Side-chain swaps in a minibinder against RsbRD

The target is the RsbT co-antagonist protein RsbRD, and the sequence used may represent one domain of it.

Target sequence: MIALDQHLTEHKKDITQQWLEVCTSNGSWLYSAKDQQKLEQKLKDQHELLVTIVAKSLRKEDVEDELNRWSLQCARDRAVHEVTVTQSVGQFNTFRHIMFEWIHKFSEASSQDISIQEFYEWSRILNQNIDEIIEVFTEEYHQVTMIQLNAQKEMINELSAPIMPITDGIGILPLVGEIDTHRARTILESVLEQCSALKLSYLFLDISGVPIVDTMVAYQIFKVIDSTKLLGIETIISGIRPEIAQTVVKLGLDFSNVKTEQSLAKALANKGFKIKEC

Starting binder, a 92-residue minibinder: SREITPEEFLSSFREVKSFFERKLSEAFKKIKENGPSSEFLEALEKVLEIFKFYLSHFESIFKELFPGEDIDFDEFYEEFEEFFYENLEKLQ

Folding the sequences together gives this model.
Amino acid sequence: MIALDQHLTEHKKDITQQWLEVCTSNGSWLYSAKDQQKLEQKLKDQHELLVTIVAKSLRKEDVEDELNRWSLQCARDRAVHEVTVTQSVGQFNTFRHIMFEWIHKFSEASSQDISIQEFYEWSRILNQNIDEIIEVFTEEYHQVTMIQLNAQKEMINELSAPIMPITDGIGILPLVGEIDTHRARTILESVLEQCSALKLSYLFLDISGVPIVDTMVAYQIFKVIDSTKLLGIETIISGIRPEIAQTVVKLGLDFSNVKTEQSLAKALANKGFKIKEC
Amino acid sequence: SREITPEEFLSSFREVKSFFERKLSEAFKKIKENGPSSEFLEALEKVLEIFKFYLSHFESIFKELFPGEDIDFDEFYEEFEEFFYENLEKLQ
Repeated sequence: MIALDQHLTEHKKDITQQWLEVCTSNGSWLYSAKDQQKLEQKLKDQHELLVTIVAKSLRKEDVEDELNRWSLQCARDRAVHEVTVTQSVGQFNTFRHIMFEWIHKFSEASSQDISIQEFYEWSRILNQNIDEIIEVFTEEYHQVTMIQLNAQKEMINELSAPIMPITDGIGILPLVGEIDTHRARTILESVLEQCSALKLSYLFLDISGVPIVDTMVAYQIFKVIDSTKLLGIETIISGIRPEIAQTVVKLGLDFSNVKTEQSLAKALANKGFKIKEC
Repeated sequence: SREITPEEFLSSFREVKSFFERKLSEAFKKIKENGPSSEFLEALEKVLEIFKFYLSHFESIFKELFPGEDIDFDEFYEEFEEFFYENLEKLQ
């Protein structure tokens, strides 16, 4: 009499084809239609390996390491191809159901009476394997996705406010675009790091490219000035438009100790820098 | 007193352009290791948008400071855009 594990392993291609047909018919497709033929073979190989691992588990072999590695790799592949967690769980449940049907058919076709206890034990092991897959997959999928999201946030934050060094000790910072609370905090941190690294004596902060200045933006600009002053840096603001000036007055902010100029050219000239045209 | 020349401003902008190029290269490395995702592609598109904002503002400042200079600022964007799409094509 052939053992259950050997039976499943010998039919792994049939089990895999059945799984693929169910997944494609119910919209649980793993990969997009683009490059489908190349990815389909990889998917079949992956699924056939899973059948083999589960078959080993059903003969009570310890498969914890193999199942864990399979689940981690599956999670990374699905995250990369943007297959959702919901789609993936549906595919694992489809695998569970198909494997259970193969186990049931094996028990009915056996020339030896399969006890209720044996059938229960096989069902318990299968469910335990699938539960482990879902647990490991879900955690790894989350980690991969969070790493990608954090990398995106970090890249954008690093580009928030590059200082343009002109000559020794002079930096020009053109603030551009809308500034929300998160970006304003990032700008302050970035400015302080850059001022120190560039060893600036003067920072010319041009805000002509900032369309809207609310309370938080005005406060953060004030904090940049105060913070750079503590580093021994003289900060001059240029490009203050009338609506920004009105906002400062409405907020009651005291800019009396803040050096301002209508334009960057005037700010540079007032500090004794000549603009030379070649 | 110190003199500030058009060449010094352009040199500073090239340093900023190099900074954007370096960050873009770092992003492409992460895509190579992990494969493209919509989040990373959105971040890459934002890099192009941010560079465009800085170029436009730099051009405005440069023209205010050096009104007699005739510099083709579109070349800076075209060079950066070529760099961007060349690296994007290598992911295929």

The site runs from a helical stretch of the target (Q152 to L159), across a largely nonpolar loop and strand surface (P162, M164, I166, P174, V176) with D206 and S208 beside it, to the C-terminal region (S263 to E277). The binder covers it mainly with two helices and its N-terminal loop. Below, residues numbered under 70 are the binder's and all others are the target's.

The structures are computed, and every effect on binding comes from a model's assessment of the predicted interface, with nothing measured. Each variant is built on and compared with the reference, the best design so far, which is initially the starting binder.

The first variant, E15V with F20T, is predicted to be tolerated, with no real change in binding. Position 15 in binder helix 1 only grazes the target's P165 as either residue. T20 keeps the contact that F20 makes with L159, although nearby F19 loses E158 and L159. A large ring at 20 appears dispensable here. The reference stays.

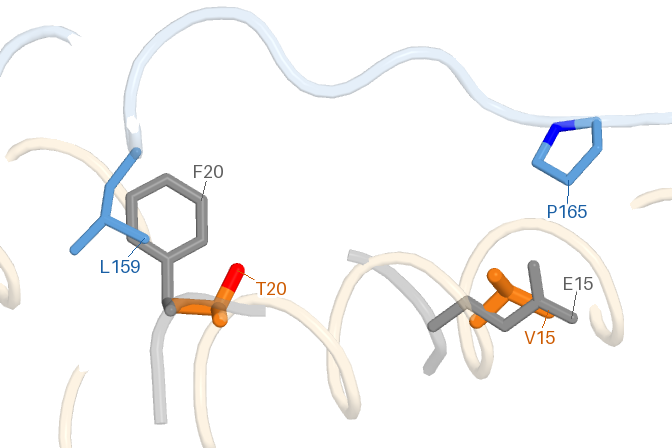
F20T and E15V near the target's L159 and P165, with old side chains in gray, new ones in orange and target residues in blue. Throughout, dashed lines are the polar contacts of just the one model drawn; the text follows the consensus of the predictions, so the two can differ.

With E3Q, V47S and F66D, the modelled interaction stays about the same. Q3 loosens the N-terminal loop's contact with K274 and K276. In helix 2, the small polar S47 gives up M155 and hardly reaches L159, while D66, in the loop after that helix, still lies against I275. New contacts from F19 and F20 to P162 may offset the losses. None of the swaps is kept.

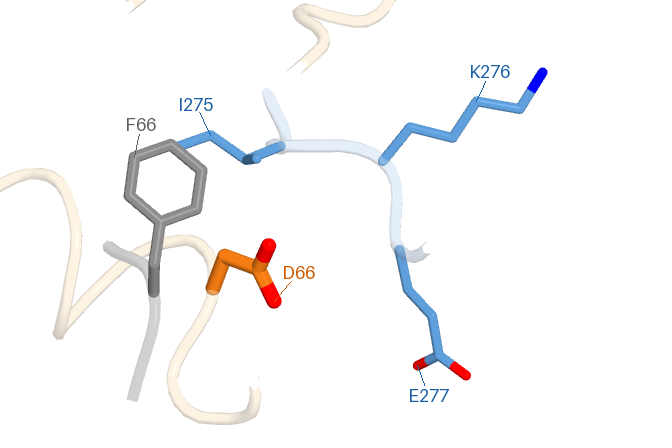
F66D with the target's I275, K276 and E277.

A variant carrying E7Q, F20W and L65V is expected to bind about as well as the reference. Position 7 has no lasting contact with the target either way. The larger W20 reaches P162 as well as L159, while the shorter V65 keeps A265 and I275 but loses L268. The reference is unchanged.

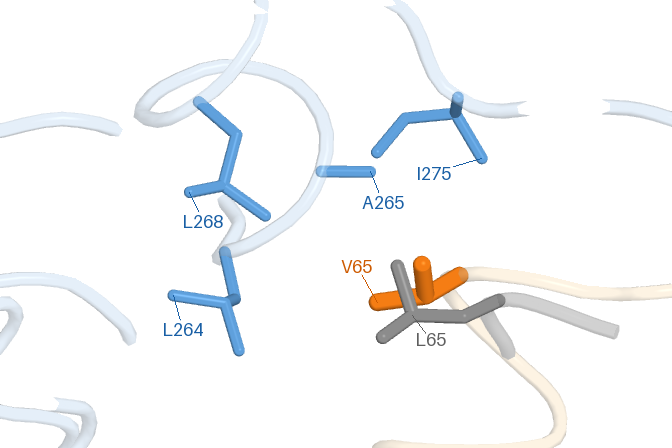
L65V beside the target's L264, A265, L268 and I275.

E8M alone is predicted to bind more tightly. Both glutamate and methionine at this helix 1 position only brush I166 and T167, so the contacts do not explain the gain. One possibility is that an uncharged, flexible side chain suits the edge of the nonpolar patch around I166 better than a carboxylate does. This variant becomes the reference.

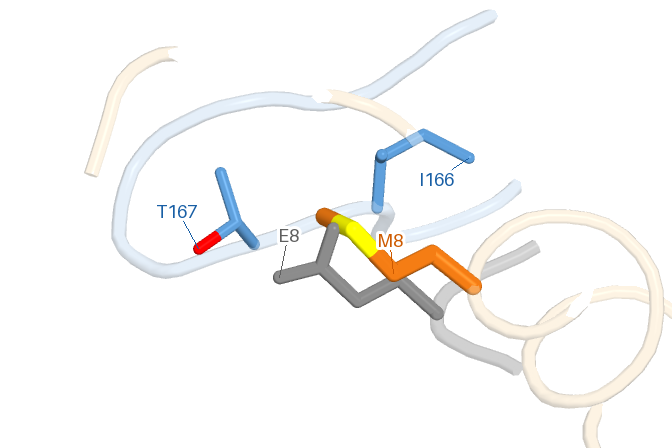
E8M next to the target's I166 and T167.

Adding S12A and L65V gives what is expected to be a stronger binder. S12 hydrogen-bonds to the backbone of P165, whereas A12 nestles against M164, P165 and I166. V65 touches the same residues as L65 does in this reference, and F9 gains L264. Alanine favors helices and suits a close nonpolar contact, so it is a plausible source of the gain, but neither swap is tested alone. Both are carried forward.

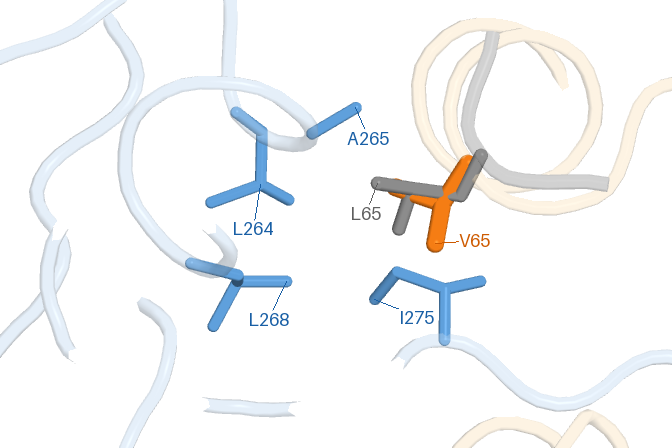
L65V among the target's L264, A265, L268 and I275.

With I61V and F66Y, the modelled interaction gets weaker. I61 in helix 2 spans the target's P174 and L264, while valine, a carbon shorter, reaches only L264. Y66 keeps I275 but loses the contact F66 has with E277. Either change could be responsible, and both are dropped.

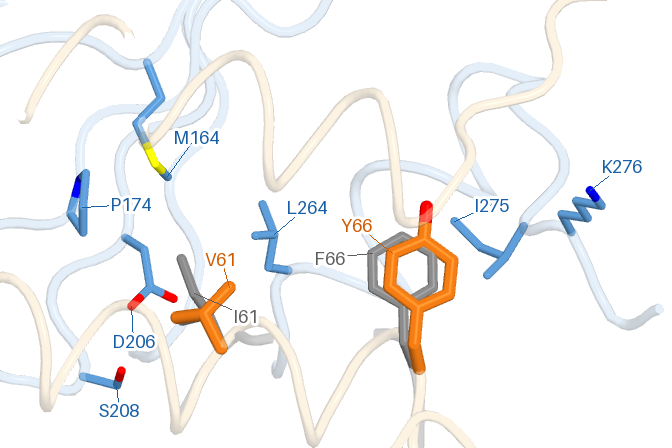
I61V and F66Y, with target residues including P174, L264 and I275.

The combination of R2V, F53Q and E64D is predicted to be advantageous. V2 preserves the contact with F273 and the backbone hydrogen bond to K274, and Q53 rests against V176 as F53 does. The clearest change is at 64. Glutamate hydrogen-bonds to S263 and the L264 backbone but sits near the like-charged D206. The shorter aspartate loses that close approach and bonds to the backbone of L264 and A265. Relief of repulsion may help, though the credit cannot be divided among the swaps. All three enter the reference.

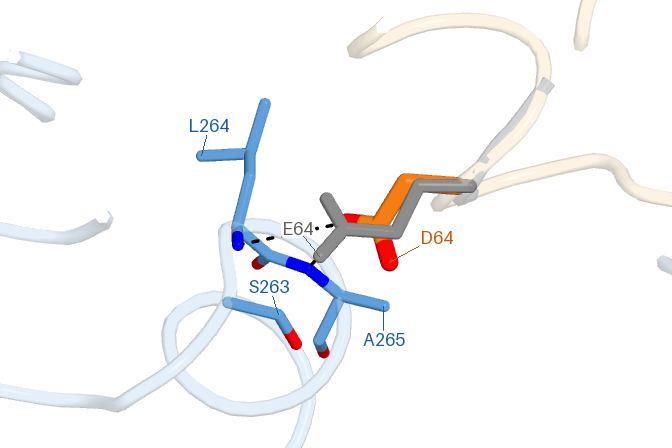
E64D at the target's S263, L264 and A265.

E15M leaves predicted binding essentially unchanged. Methionine makes a fuller contact with P165 than glutamate does, and V47 regains M155. Together with the earlier valine, this suggests that position 15 is peripheral. E15 stays.

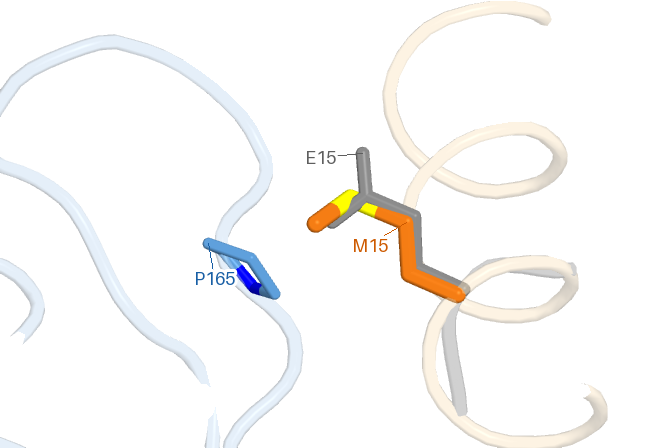
E15M beside the target's P165.

F9Y with F58H is expected to be a much weaker binder. F9 in helix 1 sits among the target's I166, I172 and L264. Y9 keeps I166 and picks up M164 but loses the other two, and neighboring M8 and A12 also lose contacts. H58 holds M164 and adds P174. Both swaps bring polar groups into nonpolar surroundings, where burial is likely to be costly, and their effects are not separated. Neither is kept.

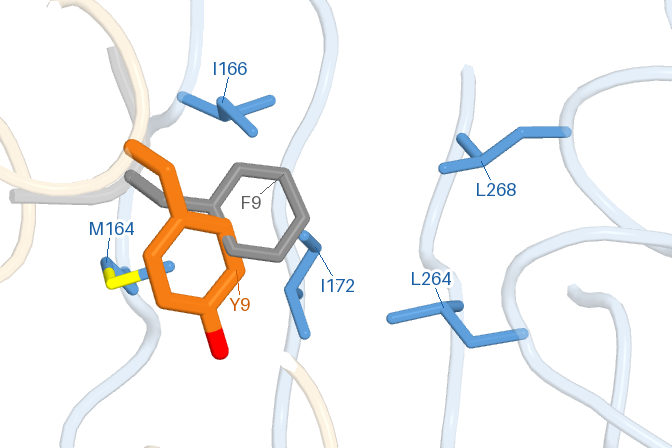
F9Y with the target's M164, I166, I172, L264 and L268.

I61R is predicted to bind more weakly. Arginine forms a salt bridge with D206 but abandons P174 and L264, while the binder's H57 loses its packing against D206 and its hydrogen bond to S208. The new charge pair seems a poor trade for the nonpolar bridge and the undisturbed histidine. As V61 also loses P174, reaching that proline may matter. I61 remains.

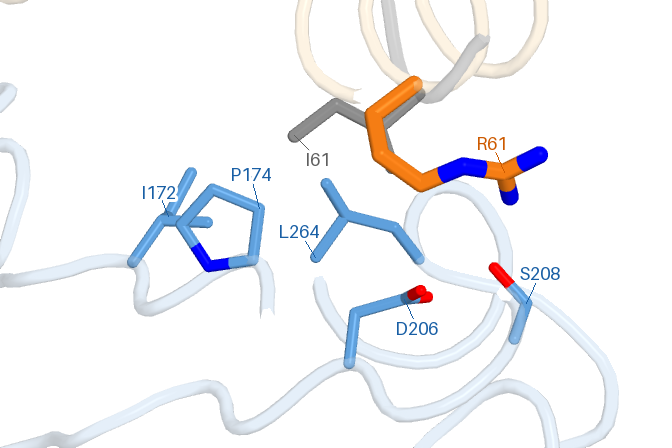
I61R with the target's I172, P174, D206, S208 and L264.

For F20M, E39I and E69K together, the modelled interaction holds roughly level. M20 touches L159 and P162. At the start of helix 2, I39 lies along T145, Q148, L149 and Q152, where glutamate has only glancing contact. Position 69 stays marginal near E277. Meanwhile K46 loses I156 and I50 loses L159, so the new packing may come at the expense of the old. The reference stands.

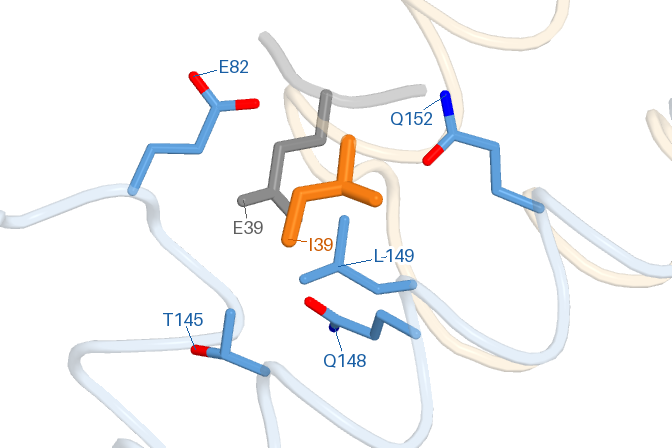
E39I with the target's E82, T145, Q148, L149 and Q152.

I50L with H57Q is predicted to be neutral. L50 keeps L159 but loses I156. Q57 gives up histidine's backbone hydrogen bond to L175, yet still lies against P174 and V176 and bonds to D206 and S208. An amide can apparently do much of the ring's job, though a new salt bridge from K30 to the target's E154 may compensate too. Neither swap is adopted.

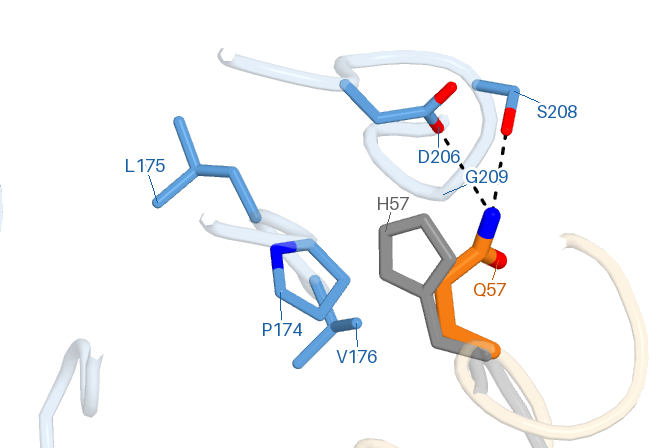
H57Q with the target's P174, L175, V176, D206, S208 and G209.

F66I on its own is predicted to be severely damaging. Both residues touch I275, so the local contact does not account for it. Elsewhere, F9 loses L264 and H57 loses its bond to the L175 backbone, which hints that the binder settles differently. Aspartate at 66 is tolerated in an earlier combination, so a simple need for an aromatic ring does not fit. The branching of isoleucine next to the backbone may suit this loop poorly. F66 is retained.

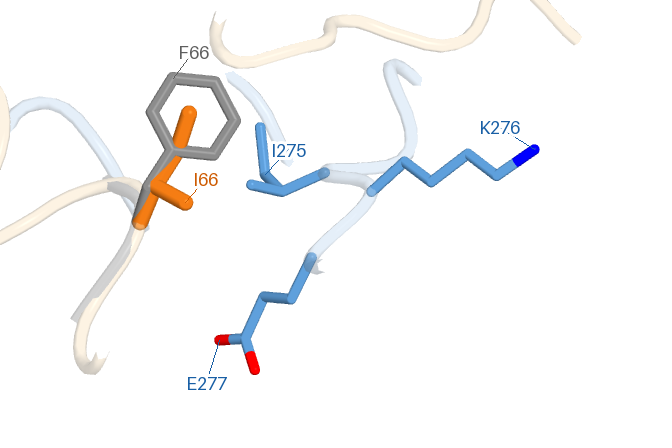
F66I near the target's I275, K276 and E277.

With E3W, I4A and D64M, the modelled interaction gets far weaker. W3 gains contact along K274 to K276. A4 keeps the backbone hydrogen bonds to K274 and K276 and still touches F273, but no longer reaches I166 or I275. M64 lies against S263 and L264 without aspartate's hydrogen bonds. The losses at 4 and 64 are both plausible causes, and the variant is set aside.

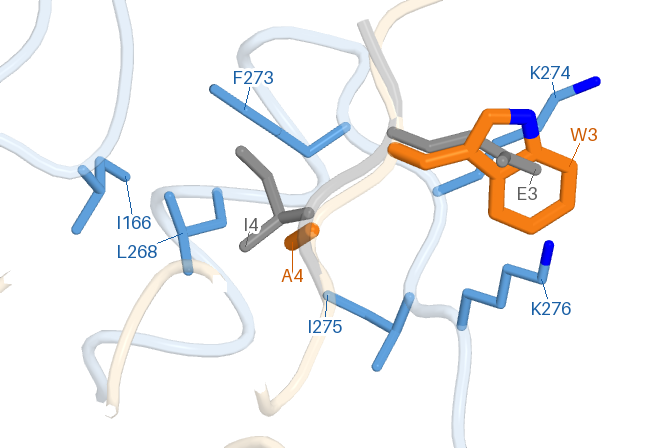
I4A and E3W with the target's I166, L268 and F273 to K276.

The variant with I4G, S38Q and E69R is predicted to bind far more weakly. G4 keeps the backbone pairing but has no side chain to meet I166, F273 or I275. Q38 loses serine's hydrogen bonds to the target's E82, while R69 gains one to the backbone of E277. Both variants that shrink I4 fare badly, suggesting that backbone pairing alone is not enough, although each includes other swaps. The reference is kept.

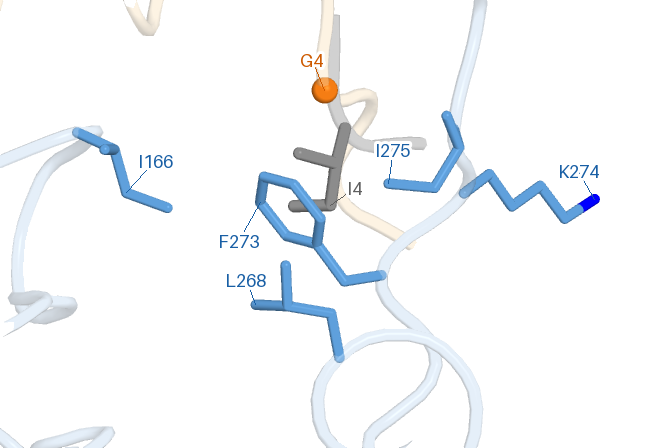
I4G with the target's I166, L268, F273, K274 and I275.

The best design overall is therefore the seventh variant, carrying R2V, E8M, S12A, F53Q, E64D and L65V. It is expected to be a much stronger binder than the starting design, and its interface is predicted with confidence.

Final binder: SVEITPEMFLSAFREVKSFFERKLSEAFKKIKENGPSSEFLEALEKVLEIFKQYLSHFESIFKDVFPGEDIDFDEFYEEFEEFFYENLEKLQ

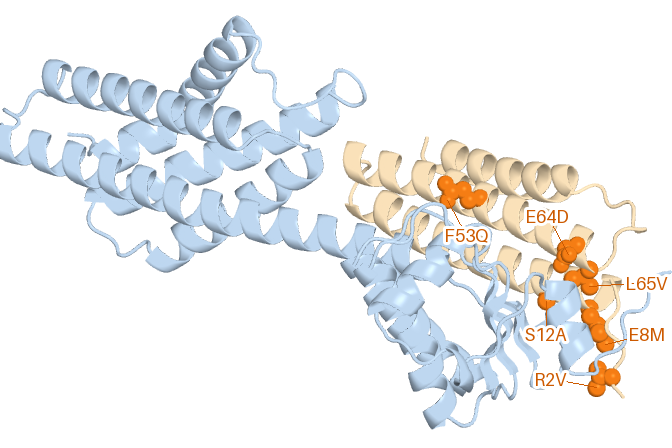
The final complex, with the target in pale blue, the binder in pale orange and side chains that differ from the start as orange spheres.

The predictions favor a nonpolar core on the binder. I4 meets the target's I166, F273 and I275, F9 sits among I166, I172 and L264, F58 covers M164, and I61 spans P174 and L264. Around these, they favor methionine at 8, phenylalanine over isoleucine at 66 and, as a pair, the small nonpolar A12 and V65.

The favored polar contacts are backbone pairing from binder positions 2 and 4 to K274 and K276, histidine or glutamine at 57 bonding to D206 and S208, and probably a short aspartate at 64 facing the backbone of L264 and A265. Positions 15, 20 and 39 accept varied side chains, but added contact there brings no predicted gain in the variants tried. The results argue against arginine at 61 and isoleucine at 66 and, less directly, against shrinking 4 or 61 or adding polar groups at 9 and 58.